Nanobody variants against a DUF4170 domain-containing protein

The surface covered by the binder was a largely hydrophobic patch of strands and bordering loops on a DUF4170 domain-containing protein from Alphaproteobacteria. The binder was a nanobody (VHH), with three variable loops, CDR1 to CDR3, supported by a framework. All structures and binding outcomes here came from computation, and none was measured.

Target sequence: MANSESAPGAAARELYLVFGGEVVDTQTKDYADPGKLDIRGIFASYDEALAAWRAASQQYVDNAFMKYVIVRLF

Starting nanobody: EVQLVESGGGLVQPGRSLTLSCAASGFAVSKNVMGWYRQAPGKQRELVAAIAQEQIYYADSVKGRFTISRDNAKNSIYLQMNSLRPEDTALYYCAAFVFELPEEYWGQGTQVTVSS

Modelled complex:
């Protein structure tokens, strides 16, 4: 479980991106068209990103070729 | 080659406005994550605003005063900064996360100084 302690403002709010799309293989995150990804949101907290990721993944629960990820930016 | 070139910085009085521009080459701004960051002397770099497709984020300290926007025809992003305060003084960087690489890219920065 991640530590819930938040960094000072100088740890400079990490930016979380939730995106996804169709992958070429269900065992990888190699996207078939990286120029056409589905951006679900940009979030300042991991908890918000996780909620968005969960909602996106549930939307495509019946399609194993649709994969969503959370990426920490910058 | 990916390049980001910021412009539009300068010295302005408190309460005034500035527009920063960032021209991108080597990738399409419309298809990637773009952002503005700033760094004041002796401080860590902090996120100001970010845009990806229709998703926009603003730091609380600038919300309501700054607006990020994108011009796909010019492959550029902008930061409209209104009601500037001395604490907005910083070197402002354009940043990109380019999905196809994937890589993070940073411009060289443009200085904004807000002083009486």
């Amino acid at each position: 479980m991640a530590n819930s302690e938040s960094a000072p403002g100088a740890a400079a709010r990490e930016l979380y991106l939730v995106f996804g799309g169709e992958v070429v293989d269900t065992q990888t995150k190699d996207y078939a068209d990286p120029g056409k990804l589905d951006i679900r949101g940009i979030f300042a907290s991991y908890d918000e990103a996780l909620a968005a990721w969960r909602a996106a993944s549930q939307q495509y629960v019946d399609n194993a070729f649709m994969k969503y990820v959370i990426v920490r930016l910058f | 080659e990916v390049q980001l070139v910021e412009s539009g910085g300068g010295l302005v009085q408190p309460g005034r406005s500035l527009t920063l521009s960032c021209a991108a080459s080597g990738f399409a701004v419309s298809k990637n994550v773009m952002g503005w960051y700033r760094q004041a002397p002796g401080k860590q770099r902090e996120l100001v605003a970010a845009i990806a497709q229709e998703q926009i984020y603003y730091a609380d300290s600038v919300k309501g005063r700054f607006t990020i926007s994108r011009d796909n025809a010019k492959n550029s992003i902008y930061l409209q900064m209104n009601s500037l305060r001395p604490e907005d003084t910083a070197l402002y960087y354009c940043a990109a996360f380019v999905f196809e690489l994937p890589e993070e890219y940073w411009g060289q920065g443009t200085q904004v100084t807000v002083s009486s």

Numbering ran sequentially along each chain, without an antibody scheme. The target's strands presented Leu17, Phe19, Ile39, Gly41, Ile42 and Phe43, and its loop regions added Leu15, Leu37 and the C-terminal pair Leu73 and Phe74. Each trial was built on and compared with the current lead, initially the starting nanobody.

In trial 1, once p.Tyr57Leu/p.Ala96Leu/p.Phe99Gly was in the sequence, predicted affinity was far lower. Tyr57 in CDR2 had rested on target Leu15, Ile42 and Ala44. In CDR3, Ala96 had grazed target Phe74, while Phe99 had covered target Leu17, Phe19, Leu37 and Ile39. The variant could not be placed reliably, so its contacts were unknown. Removing the Phe99 ring was a plausible cause, but was not tested alone. The starting design stayed.

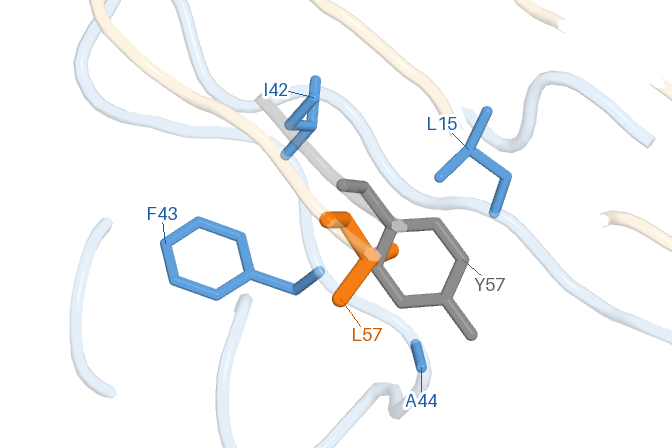
The p.Tyr57Leu edit, with the old side chain gray, the new one orange, and target Leu15, Ile42, Phe43 and Ala44 blue. Here and below, any dashes link polar atoms that lie close in one sampled model; only those that persist from model to model count as bonds in the text.

Binding-wise, the p.Glu104Thr variant of trial 2 was predicted to be about unchanged. Glu104 in CDR3 had lain against target Phe74 and hydrogen-bonded to its backbone. Threonine kept the packing without the bond, suggesting that the bond added little, as is common when water can compete. The edit was not kept.

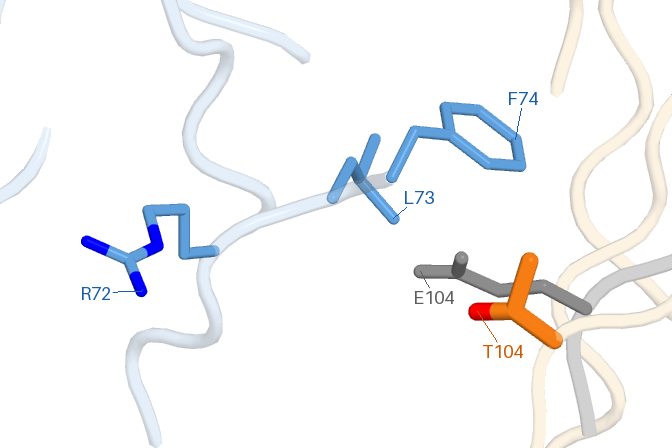
The p.Glu104Thr edit beside target Arg72, Leu73 and Phe74.

Carrying p.Ala52Leu/p.Ala95Tyr, the binder of trial 3 was improved in predicted binding and became the current lead. In CDR2, Leu52 kept alanine's contacts with target Ile39 and Ile42 and added Gly41, where the lack of a side chain may have left room for it. Tyr95 in CDR3 only brushed target Leu73 and Phe74, whereas alanine had packed against Phe74. The pose shifted: binder Gln55 gained a hydrogen bond to the target's Ile42 backbone, binder Phe97 reached target Leu17 and Phe19, and binder Glu104 left target Phe74. Neither edit could be credited alone.

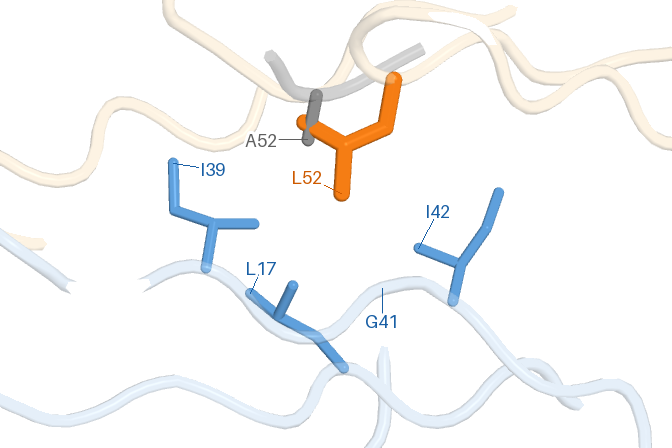
The p.Ala52Leu edit among target Leu17, Ile39, Gly41 and Ile42.

After p.Tyr57Ile in trial 4, the binder was expected to bind more tightly. Tyrosine had touched target Leu15 and Ala44, whereas isoleucine lay along Ile42, Phe43 and Ala44. Binder Val33 and Ala50 gained target Ile42 and Leu15 respectively, and binder Glu104 recovered its hydrogen bond. A compact aliphatic side chain apparently fitted this strand better than a phenol ring. This variant became the current lead.

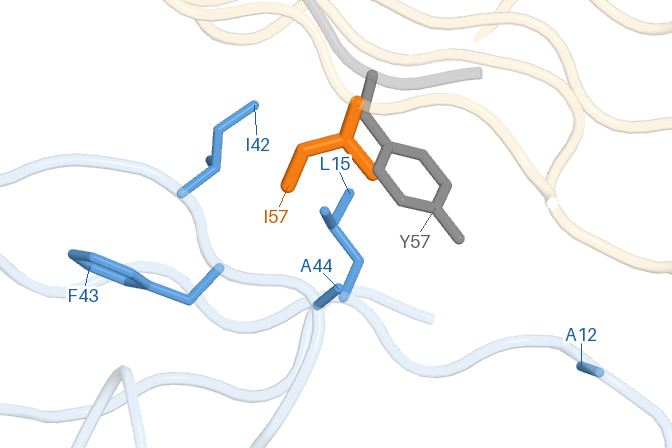
The p.Tyr57Ile edit with target Leu15, Ile42, Phe43 and Ala44.

In trial 5, p.Ala50Trp/p.Phe97Tyr greatly weakened predicted binding and was dropped. Trp50 in CDR2 extended from target Leu15 to Ile42 and Leu73, and Tyr97 in CDR3 added target Val71 to Leu17 and Leu73. However, binder Leu52 lost target Gly41, and binder Ile57 lost target Phe43. The bulky indole may have displaced CDR2, or the new hydroxyl may have been costly to bury.

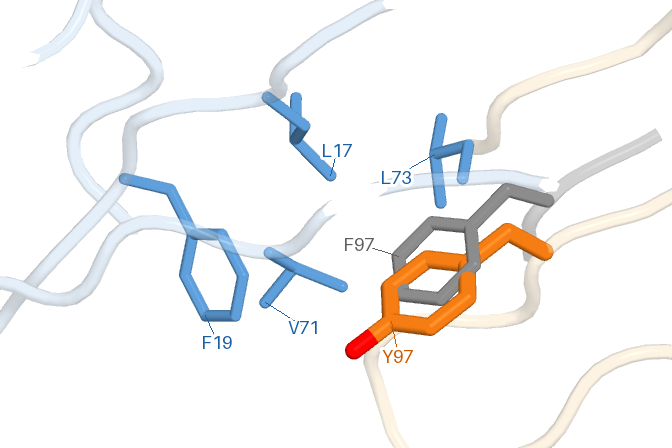
The p.Phe97Tyr edit near target Leu17, Phe19, Val71 and Leu73.

Once p.Phe99Ser/p.Glu100Phe was in place in trial 6, computed affinity was lower. Small, polar Ser99 kept target Leu37 and Ile39 but no longer reached Leu17 or Phe19. Next along CDR3, Phe100 traded glutamate's contact with target Gly35 for glancing ones with Pope34 and Leu37, and the binder moved. The new ring seemingly could not replace the lost one, and neither edit was retained.

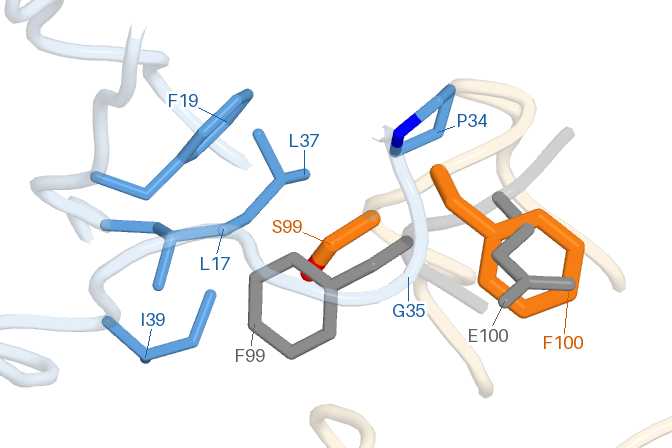
The p.Phe99Ser/p.Glu100Phe edits with target Leu17, Phe19, Pro34, Gly35, Leu37 and Ile39.

In terms of modelled binding, the p.Leu52Asn/p.Gln53Glu/p.Phe99Leu variant of trial 7 was impaired. In CDR2, Asn52 held only target Ile42, and Glu53 lost glutamine's faint contact with target Ile39. Binder Leu99 remained hydrophobic but fell short of target Leu17. Reduced nonpolar coverage by both loops was a reasonable explanation. The current lead stood.

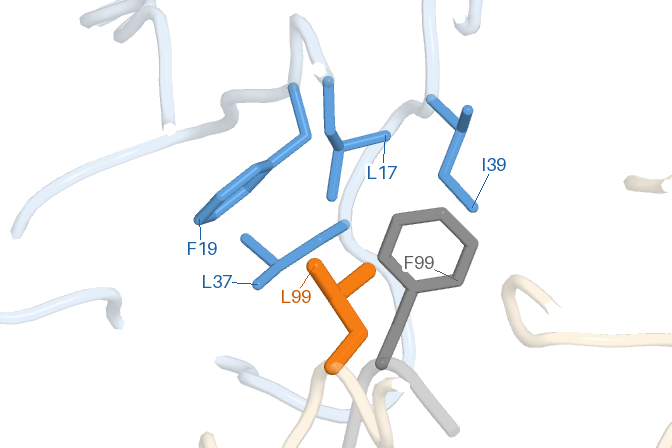
The p.Phe99Leu edit facing target Leu17, Phe19, Leu37 and Ile39.

Carrying p.Val33Leu/p.Ile51Phe/p.Phe97Trp, the binder of trial 8 was predicted to bind less well than the current lead. Leu33 in CDR1 exchanged target Leu17 for Leu15, while position 51 in CDR2 still only skimmed target Ile42. Binder Trp97 added target Phe19 and Val71, and binder Glu104 lost its hydrogen bond. The larger side chains may have crowded an already filled space, and all were discarded.

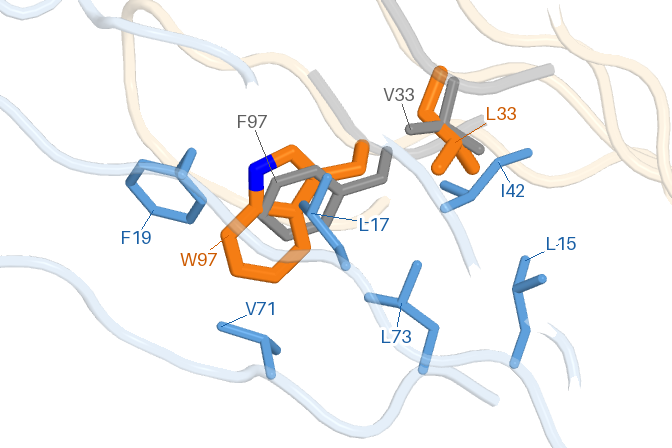
The p.Val33Leu/p.Phe97Trp edits with target Leu15, Leu17, Phe19, Ile42, Val71 and Leu73.

After p.Glu104Pro in trial 9, the binder was expected to bind more loosely. Proline made no lasting contact with the target, although binder Tyr95 gained a hydrogen bond to the target's Leu73 backbone and binder Phe97 reached target Val71. Since threonine had given up the bond to target Phe74 harmlessly, the penalty more likely reflected proline's constrained backbone or the complete loss of contact here. Glutamate stayed.

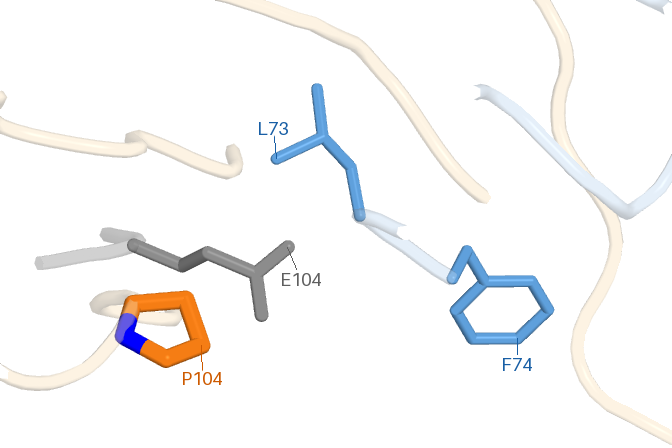
The p.Glu104Pro edit beside target Leu73 and Phe74.

In trial 10, p.Gln53Phe/p.Gln55Leu/p.Glu104Met weakened computed binding and was set aside. Binder Phe53 settled against target Ile39 and binder Met104 against target Leu73, but Leu55 in CDR2 scarcely reached target Gly41 and Ile42. The hydrogen bonds to the target's Ile42 and Phe74 backbones both disappeared. Exposed backbone needs a polar partner, so losing Gln55 may have mattered, though it was not isolated.

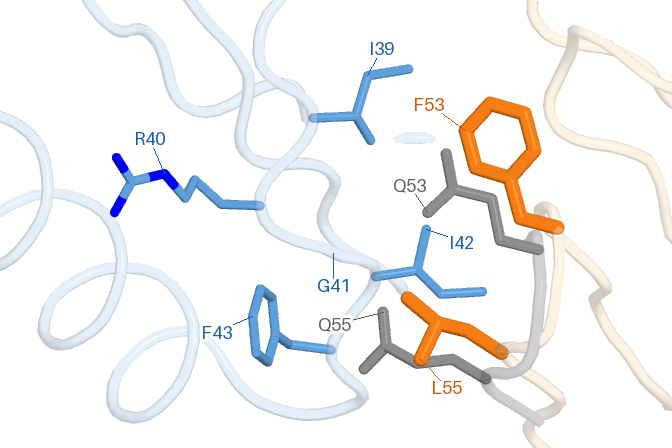
The p.Gln55Leu/p.Gln53Phe edits along target Ile39, Arg40, Gly41, Ile42 and Phe43.

Once p.Leu52Met/p.Gln55Tyr/p.Tyr95Met was introduced in trial 11, predicted affinity was much lower. Binder Met52 lost target Gly41. Binder Tyr55 still lay against target Gly41 and Ile42, but without the backbone hydrogen bond. Binder Met95 only grazed target Leu15, and framework Arg45 lost target Phe74. A poorer match between CDR2 and the strand probably contributed. The current lead was retained.

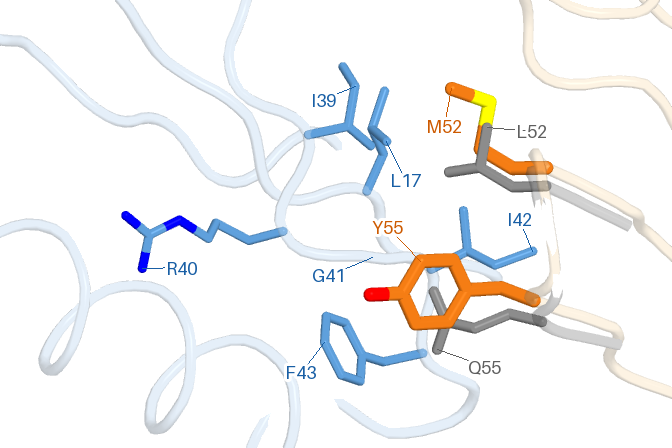
The p.Gln55Tyr/p.Leu52Met edits near target Leu17, Ile39, Gly41 and Ile42.

As for binding, the p.Ala50Phe/p.Leu52Trp/p.Gln53Val variant of trial 12 was predicted to be severely impaired. Binder Ala50 had sat against target Leu15 and binder Leu52 against target Ile39, Gly41 and Ile42, with binder Gln53 at the margin. No dependable arrangement of the new complex emerged, so overcrowding by the aromatic rings remained a conjecture. The edits were not carried forward.

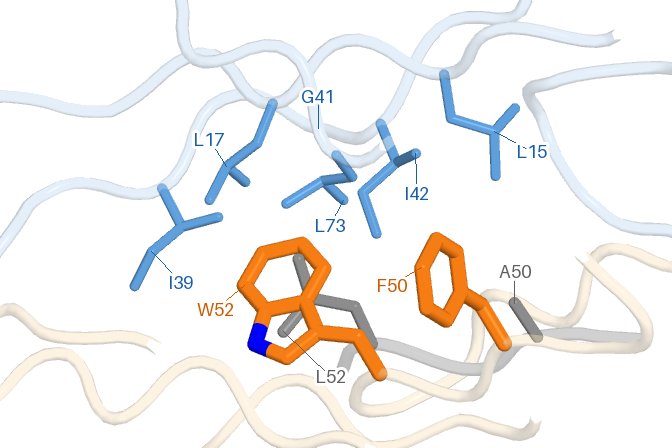
The p.Leu52Trp/p.Ala50Phe edits with target Leu15, Leu17, Ile39, Gly41, Ile42 and Leu73.

Carrying p.Pro102Leu, the binder of trial 13 was improved in modelled binding and became the current lead. Proline at this CDR3 position had made no consistent contact, whereas leucine reached target Phe19, which binder Phe97 now also touched. Better burial of that ring, perhaps helped by a freer loop, apparently outweighed losing the contact of binder Leu52 with target Ile39 and the hydrogen bond of binder Glu104.

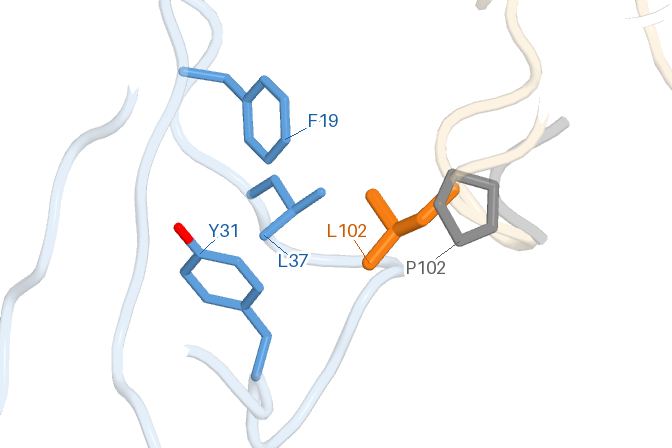
The p.Pro102Leu edit near target Phe19, Tyr31 and Leu37.

After p.Tyr58Arg in trial 14, the binder was expected to bind much as before. This CDR2 tyrosine had only brushed target Arg13, and arginine found no stable partner on the target. The position seemed too peripheral to matter much, and tyrosine was kept.

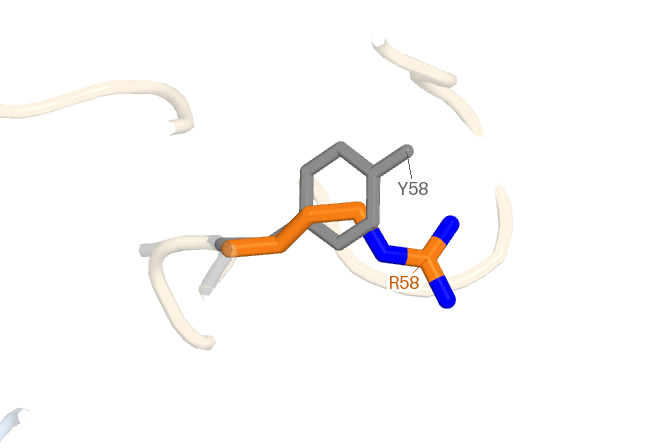
The p.Tyr58Arg edit, with no target residue near enough to be drawn.

In trial 15, p.Phe97Ala sharply weakened predicted binding and was rejected. The ring had spanned target Leu17, Phe19 and Leu73, while alanine reached only Leu73. Binder Val33 also lost target Leu17, and binder Tyr37 and Tyr95 lost their respective hydrogen bond and packing with target Leu73. This single edit suggested that Phe97 both filled the hydrophobic center and held its neighbors in place.

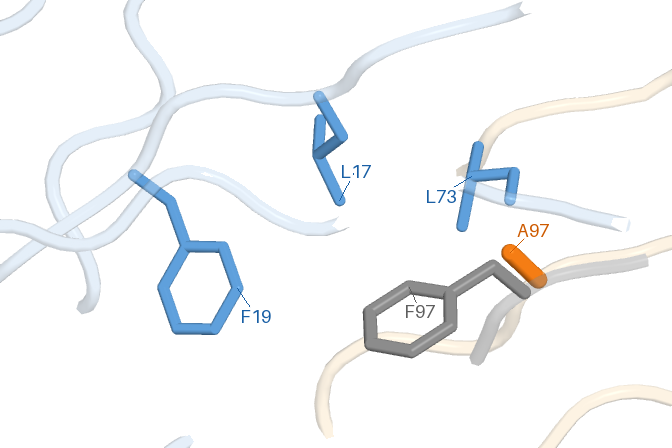
The p.Phe97Ala edit facing target Leu17, Phe19 and Leu73.

Once p.Ile57Leu/p.Tyr95Ala/p.Glu100Gln was in the sequence in trial 16, predicted affinity was higher, and the edits were kept. Binder Leu57 held target Ile42 and Phe43 but released Ala44, and binder Gln100 skimmed target Pro34 and Gly35 as glutamate had. The restored Ala95 packed against target Phe74, where binder Glu104 regained both packing and its hydrogen bond, although framework Tyr37 lost its bond to target Leu73 and framework Arg45 left target Phe74. A small residue at position 95 may have made room for the terminal ring, but the contributions could not be separated.

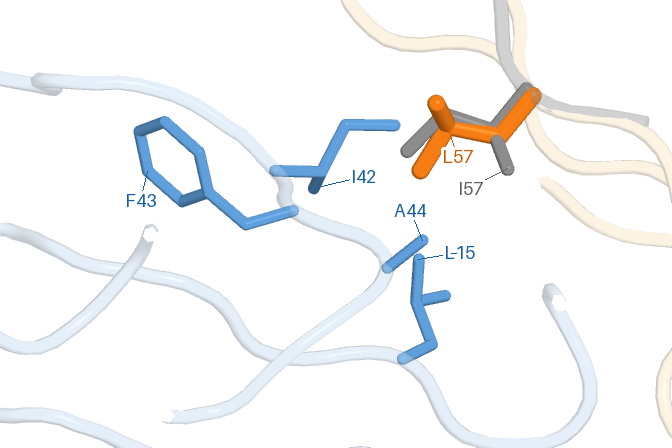
The p.Ile57Leu edit beside target Leu15, Ile42, Phe43 and Ala44.

The trial 16 variant was the best overall, with a confidently modelled interface and far better predicted binding than the start. It differed from the start by p.Ala52Leu/p.Tyr57Leu/p.Glu100Gln/p.Pro102Leu.

Final nanobody: EVQLVESGGGLVQPGRSLTLSCAASGFAVSKNVMGWYRQAPGKQRELVAAILQEQILYADSVKGRFTISRDNAKNSIYLQMNSLRPEDTALYYCAAFVFQLLEEYWGQGTQVTVSS

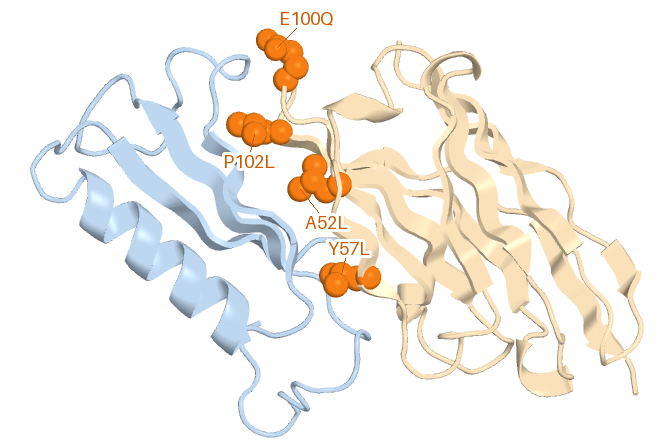
The whole final complex, with the target pale blue, the binder pale orange and side chains that differ from the start as orange spheres.

The predictions favored a binder with closely fitted hydrophobic side chains: Phe97 and Phe99 over target Leu17 and Phe19, supported by Val33 and Leu102. Along the target strand around Ile42, they favored medium aliphatic residues at binder positions 52 and 57, with Gln55 bonding to the backbone. Target Phe74 was best accommodated by the binder's small Ala95 together with Tyr37, Glu104 and Trp106.

The clearest things to avoid in the binder were alanine at position 97 and proline at 104. On the less direct evidence of combined edits, the predictions also disfavored shrinking Phe99, replacing Gln55, enlarging Phe97 and placing aromatic rings at 50 or 52. Added hydrophobic bulk appeared useful where it reached uncovered surface without disturbing the packing already there.